User: What surface does this minibinder cover on its target, a DUF4440 domain-containing protein from Flavobacteriia?

Target: MSNKLIKLLTVFLFSCFLTNAQESDKKDYPLKADVETIDGIIKAYYEIISGPAGEPINFQRDKSLHYENALILFSGTDNDKIYNDIVNVFDFHKNSAKTKPGIWEYEIERDTHQYGNIANVWSTFGVKEKVDGTFKAKGISSVQLYHDGNRWWILSWLTQSEKTDSLTKK

Starting binder: MRRTPEETEEFAARVRAAAEEARRAMRNEGMSRGSVVWLGYVFYLLADEDHEELVLSAGEELLKELD

Predicted structure:
Amino acid sequence: MSNKLIKLLTVFLFSCFLTNAQESDKKDYPLKADVETIDGIIKAYYEIISGPAGEPINFQRDKSLHYENALILFSGTDNDKIYNDIVNVFDFHKNSAKTKPGIWEYEIERDTHQYGNIANVWSTFGVKEKVDGTFKAKGISSVQLYHDGNRWWILSWLTQSEKTDSLTKK
Amino acid sequence: MRRTPEETEEFAARVRAAAEEARRAMRNEGMSRGSVVWLGYVFYLLADEDHEELVLSAGEELLKELD
Repeated sequence: MSNKLIKLLTVFLFSCFLTNAQESDKKDYPLKADVETIDGIIKAYYEIISGPAGEPINFQRDKSLHYENALILFSGTDNDKIYNDIVNVFDFHKNSAKTKPGIWEYEIERDTHQYGNIANVWSTFGVKEKVDGTFKAKGISSVQLYHDGNRWWILSWLTQSEKTDSLTKK
Repeated sequence: MRRTPEETEEFAARVRAAAEEARRAMRNEGMSRGSVVWLGYVFYLLADEDHEELVLSAGEELLKELD
């Protein structure tokens, strides 16, 4: 089985005008479309995290989006108690996918603020258990990004969510 | 929109089975703290209200074993 042809197919149409990327031997990761724009890198993340139960997420693609010490904070409130968990994004194991339930995360809305080589994305997302199901949860991620002169990188995520069935107060 | 009673029992069973597998993977395959947190978060997002404590408790027990 030859993978050379498949890898050239997508990049062939758009790579001709990239300033530095032609010298790069990056036919696998990062994909140029994933890191050349803010829109590309955010869309790539939602594609990576979504999938059926037991299917591994594409760890190498996910790793290629993030600064090597990128952090994600998971925040929530349950009965007026605040929970905060901070993890390094690279702590994900390839084996964690074996116990993953089916989950599909969709971006509902996005607000982007950019100045030069820095940006923040305020991304509203929804989560389903099944592709044709209803949202089980919704939330917001505040995503910090930077451009290093060649590409965008995700520096950190702050994420808080709430359930969409009967809810919490307030 | 809602789970049936059978689906509700199946969800709880999946949480417990995932916790058992995570414990095994922590001991035998080097499953990290970050993976435990992330998996717990995913189950928490999918849990109906009456299973949220089950998910949080299972995650907390696993994280204590890493400490």

Expert: It covers a largely nonpolar patch that includes target F74, V87, F92, P101 and I103, bordered by the charged E129, K136 and K163. Binder helix 2 lies across the patch, while helices 1 and 3 and the loops meet its edges. All structures and binding effects here are computed rather than measured, so they may be mistaken.

User: What does A17->E in helix 1 do?

Expert: It leaves predicted binding about the same. Neither alanine nor glutamate holds a lasting contact with the target here. A salt bridge appears elsewhere, between binder E7 and target K130, without evident benefit. The starting design remains the running best.

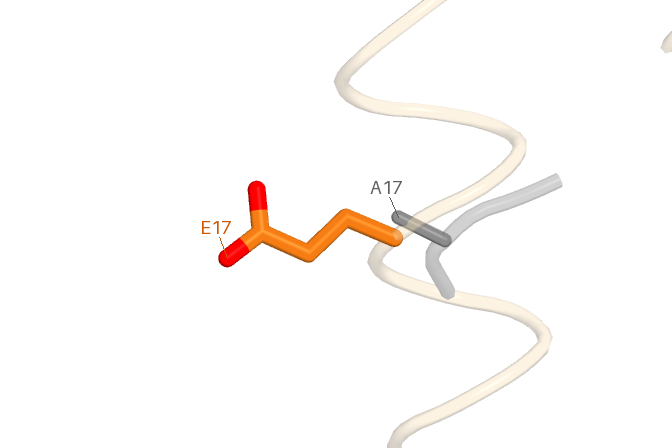
Binder edit A17->E, with no target residue near enough to draw; close-ups show the old side chain in gray, the new in orange and target residues in blue. The close-ups each come from a single predicted structure, whose polar contacts are dashed; the text goes by what most predictions agree on, which may be fewer bonds.

User: And E29->N, in the same helix?

Expert: That edit is strongly disfavored by the calculation. The glutamate only grazes target N95, yet with the shorter, neutral asparagine the binder cannot be placed reliably. So light a contact does not explain the loss, though asparagine's weaker tendency to form a helix may contribute.

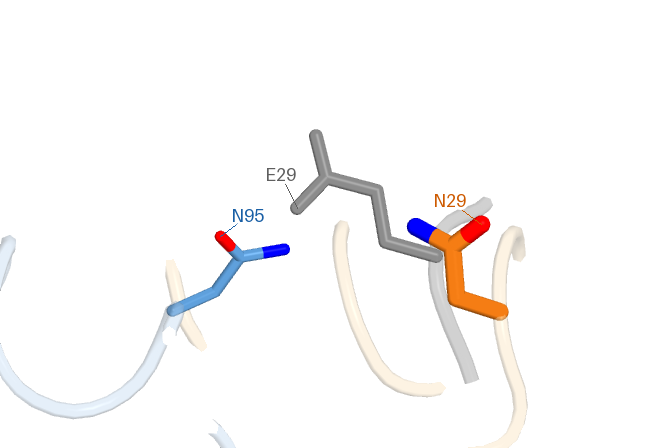
E29->N beside target N95, with the variant laid onto the earlier pose.

User: How does E52->R in helix 3 fare?

Expert: It is predicted to diminish binding sharply. Binder E52 forms a salt bridge with target K163, and the arginine variant has no dependable bound arrangement. Reversing the charge probably turns attraction to that lysine into repulsion.

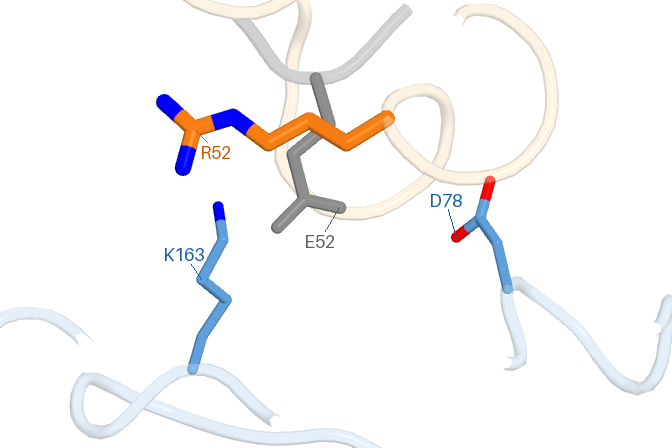
E52->R overlaid on the earlier pose, with target D78 and K163.

User: What about V42->S in helix 2?

Expert: The variant is level by the score and is not kept. Valine rests against target P101 and I103, whereas the small, polar serine retains only P101. Among other shifts, binder L46 picks up I103, which may make up for the lost packing.

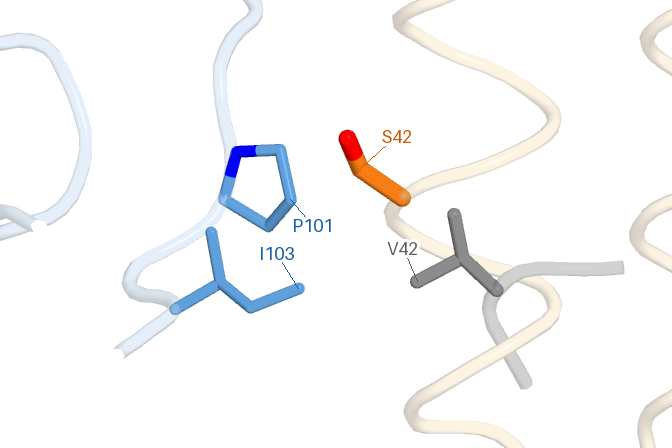
V42->S with target P101 and I103.

User: What happens with A47->D, in the loop after helix 2?

Expert: It is computed to be unfavorable. Aspartate keeps alanine's backbone hydrogen bond to target K163 and adds a salt bridge to it, but binder E52 loses its own bridge to that lysine. The acids may be competing for the same partner. New hydrogen bonds from binder S32 and G34 to target D91 do not rescue the variant.

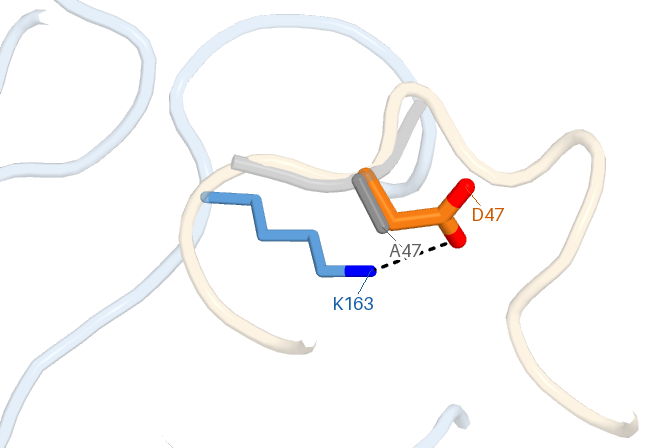
A47->D with target K163.

User: And F43->L in helix 2?

Expert: This variant is far inferior by the score. Phenylalanine lies against target P101, and with leucine no convincing complex emerges. Aromatic rings stack well on proline, so the loss of that flat face is a plausible cause, even though leucine is also hydrophobic.

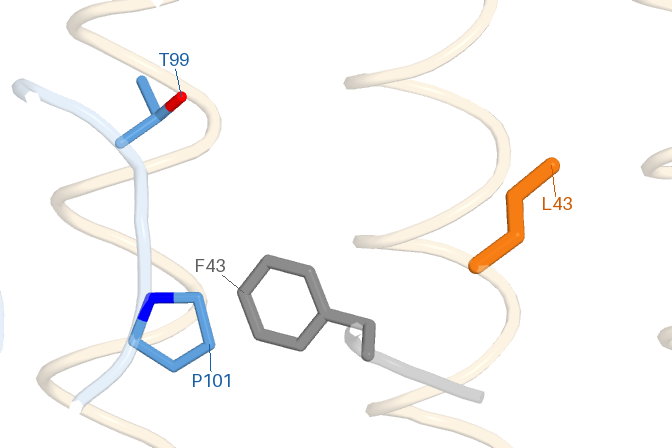
F43->L superimposed on the earlier pose, near target T99 and P101.

User: What does A18->K in helix 1 do?

Expert: The calculation heavily disfavors it. Alanine just brushes target T99, while the lysine variant's placement is uncertain. A long, positive side chain may fit poorly beside a target loop that already carries K98 and K100.

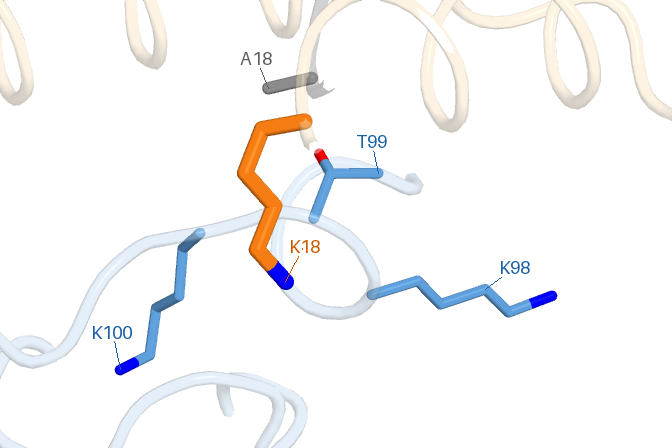
A18->K with target K98, T99 and K100.

User: How about W38->I in helix 2?

Expert: It is computed to be highly unfavorable. Tryptophan nestles against target I49, F92 and K100, and the binder has no clear docking position once isoleucine replaces it. The smaller, branched side chain probably cannot span the surface that the broad indole ring covers.

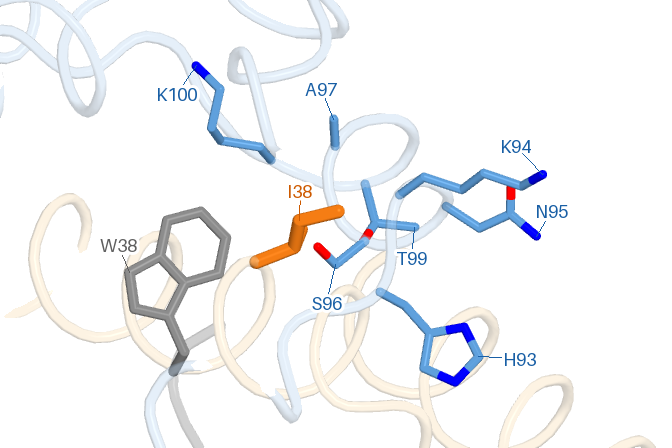
W38->I laid onto the earlier pose, with target residues including H93, S96 and K100.

User: And M31->Q, in the loop before helix 2?

Expert: Predicted binding is essentially unchanged. Methionine has no persistent target partner, and glutamine only skims target N95. Changes elsewhere may cancel out: for example, binder Y44 gains a hydrogen bond to the backbone of target K163, while binder Y41 loses its bond to target S161.

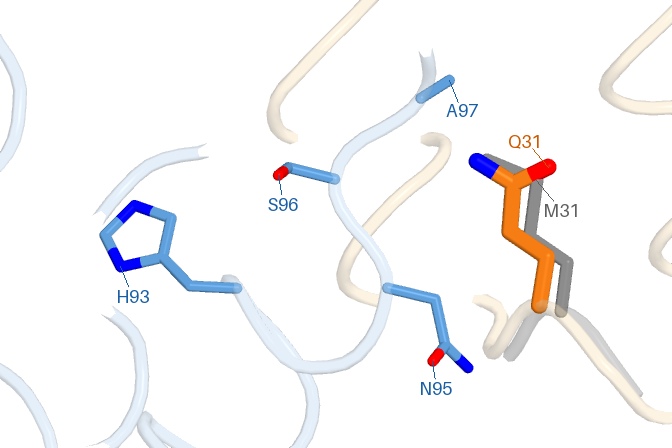
M31->Q with target H93, N95, S96 and A97.

User: What comes of L45->D in helix 2?

Expert: It is predicted to diminish binding greatly. Leucine sits against target A137, whereas the aspartate variant yields no trustworthy binding geometry. Moving a carboxylate out of water and onto a nonpolar surface is costly, which likely accounts for the result.

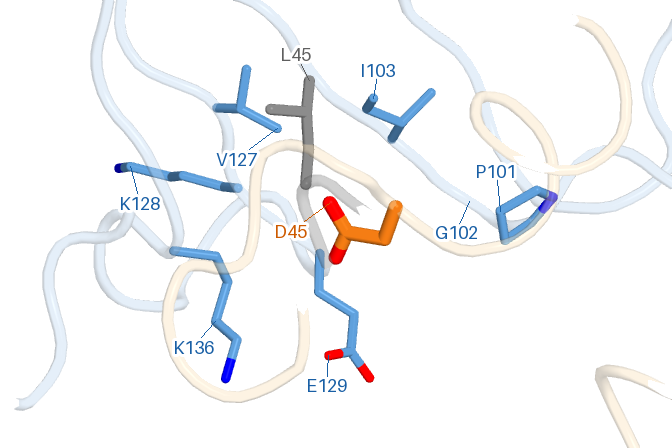
L45->D overlaid on the earlier pose, with target residues including I103, V127, E129 and K136.

User: What about E52->A in helix 3?

Expert: By the score, it is far inferior. Alanine cannot form the salt bridge to target K163, and the binder's position becomes unreliable. Since a neutral residue fares badly too, repulsion alone is unlikely to explain the arginine result. The acid itself seems to matter.

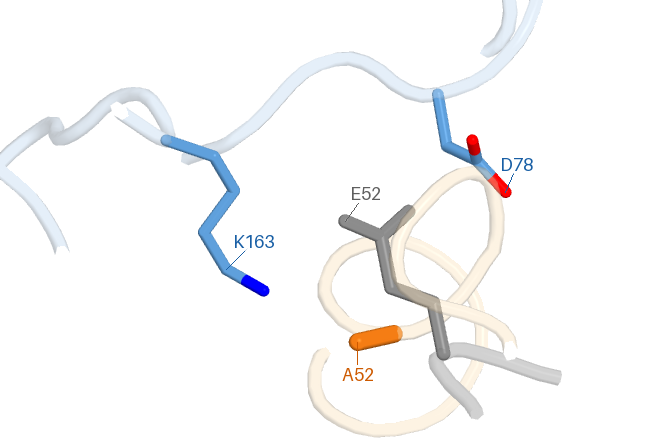
E52->A on the earlier pose, with target D78 and K163.

User: How does V37->L in helix 2 fare?

Expert: It is favored by the calculation and becomes the running best. Valine packs against target F74, D85 and V87, while leucine only lightly meets V87 and F92, so the local contacts do not explain the gain.

Elsewhere, binder W38 reaches target I57, binder L46 reaches target I103, and binder Y44 hydrogen bonds to the backbone of target K163. Binder D48 is no longer close to the like charge of target D165, although binder Y41 loses its bond to target S161. The helix may settle better, but similar shifts accompany the neutral V42->S and M31->Q, so leucine's greater helix preference could also contribute.

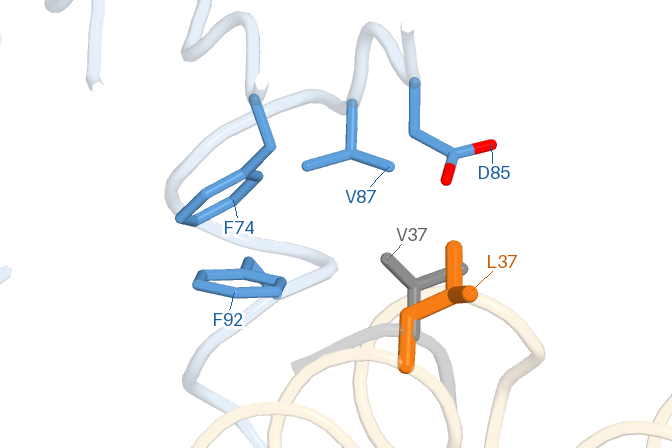
V37->L with target F74, D85, V87 and F92.

User: With L37 in place, what does F43->Y do?

Expert: It is predicted to boost binding and is carried forward. Tyrosine preserves the ring contact with target P101 and adds a hydrogen bond to the backbone of target T99. Binder L37 also gains packing on target D85, while binder Y44 loses its recently gained bond. Together with the leucine variant at 43, this suggests that the site wants an aromatic ring and can use a hydroxyl at its tip.

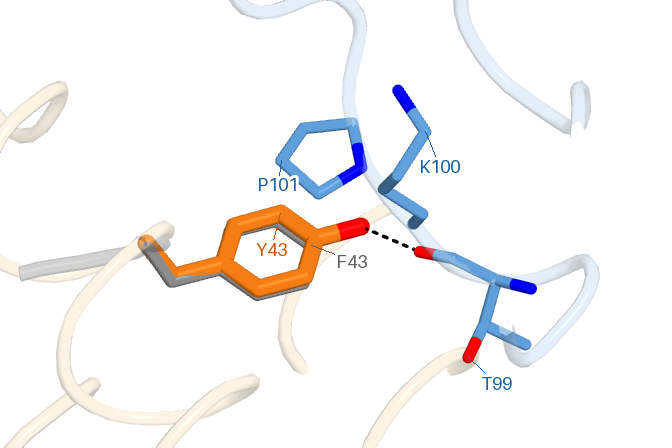
F43->Y with target T99, K100 and P101.

User: And E21->D in helix 1?

Expert: The edit is computed to be neutral, so E21 stays. Both acids lean on target T99, suggesting that this contact tolerates a shorter side chain. Binder L37 loses its packing against target D85 at little apparent cost.

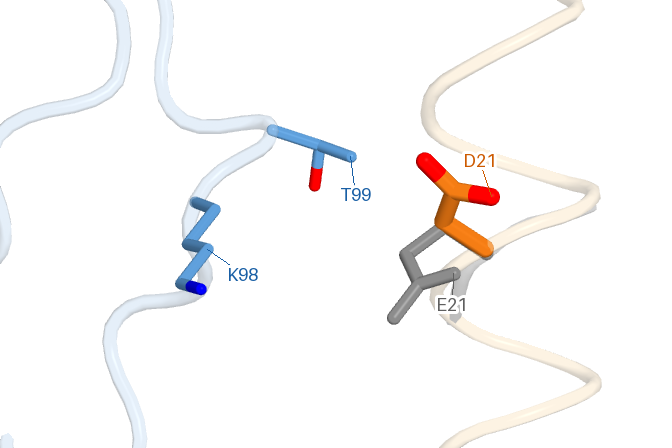
E21->D with target K98 and T99.

User: What happens with E60->R in helix 3?

Expert: The variant is superior by the score and takes over as the running best. Glutamate makes only glancing contact with target L167. Arginine forms a salt bridge with target D165, hydrogen bonds to the backbone of S166, and lies along L167 and K169. Its length and positive tip appear to suit this loop well enough to outweigh the nearby like charge of K169.

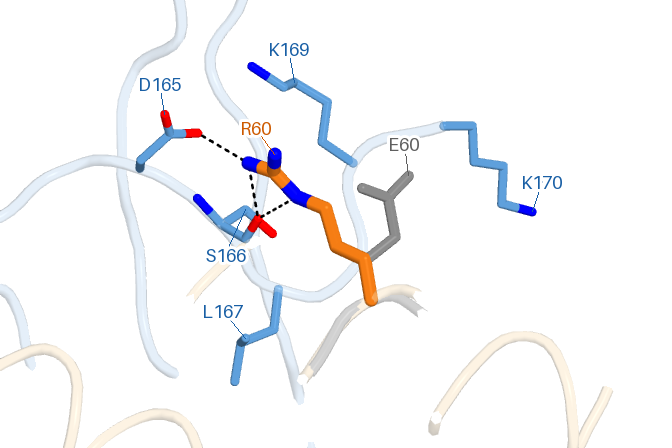
E60->R with target D165, S166, L167, K169 and K170.

User: What does E52->R do on this background?

Expert: It is again strongly disfavored by the calculation. The acid that pairs with target K163 is gone, and no well-defined complex is predicted. The edits kept so far apparently cannot compensate.

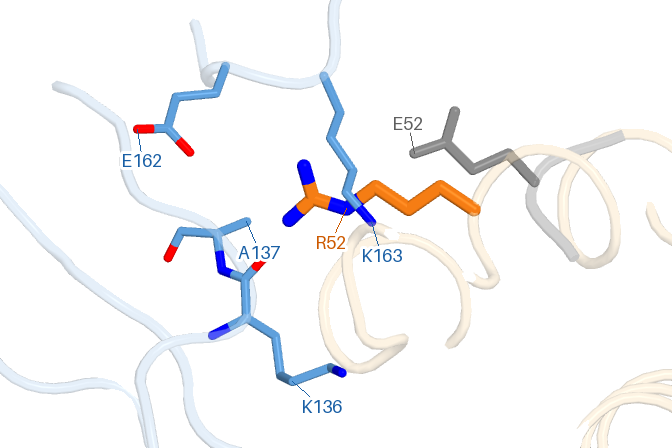
E52->R laid onto the earlier pose, with target K136, A137, E162 and K163.

User: And its neighbor, E53->R?

Expert: That variant roughly ties with the running best by the score and is not kept. Neither residue steadily engages the target, which probably explains why charge reversal is tolerated here, right beside E52. A hydrogen bond from binder Y41 to the backbone of target L167 disappears without a clear penalty.

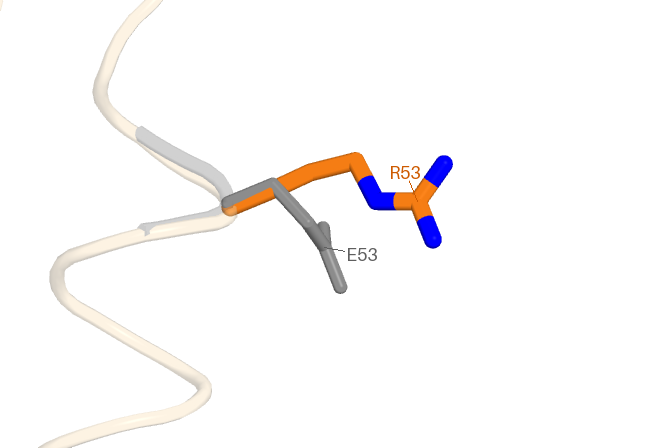
E53->R, with no target residue close enough to draw.

User: How about K64->R in helix 3?

Expert: It makes no appreciable difference to predicted binding, and K64 stays. The edit conserves the positive charge, and neither side chain has a stable contact with the target.

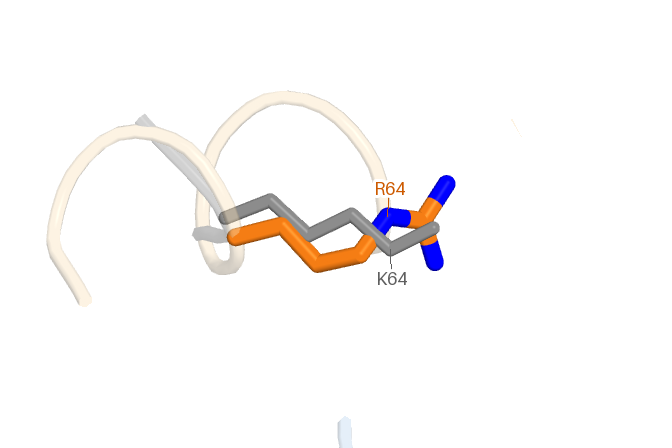
K64->R, with no target residue within drawing range.

User: Which design is best overall?

Expert: The one carrying V37->L, F43->Y and E60->R. It is far superior to the start by the score, and its interface is predicted with confidence.

Final binder: MRRTPEETEEFAARVRAAAEEARRAMRNEGMSRGSVLWLGYVYYLLADEDHEELVLSAGRELLKELD

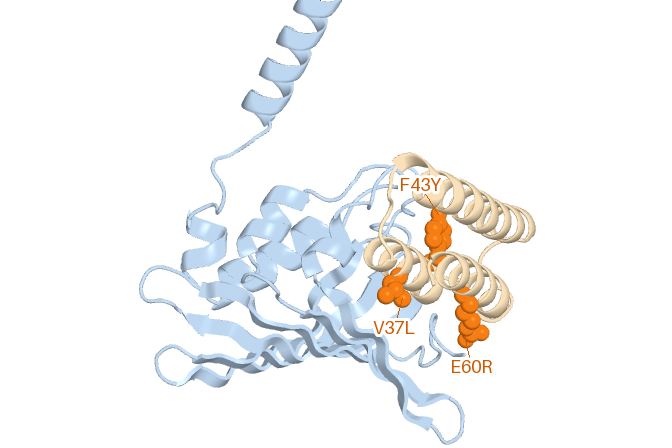
The whole final complex, with the target in pale blue, the binder in pale orange and the side chains that differ from the start as orange spheres.

User: What does this target want from a binder?

Expert: The predictions favor a hydrophobic, aromatic face on binder helix 2. That means a broad ring at W38 against target F92 and K100, a nonpolar L45 against target A137, and leucine over valine at 37. At binder 43 they favor tyrosine, which serves both target P101 and the T99 backbone. On helix 3 they favor complementary charges, with an acid at 52 for target K163 and arginine at 60 for target D165 and its loop.

They argue against removing the binder's rings at 38 and 43 or its acid at 52, and against aspartate at 45 or 47, lysine at 18 and asparagine at 29. The edits tried at binder 17, 21, 31, 42, 53 and 64 are tolerated but offer no predicted gain.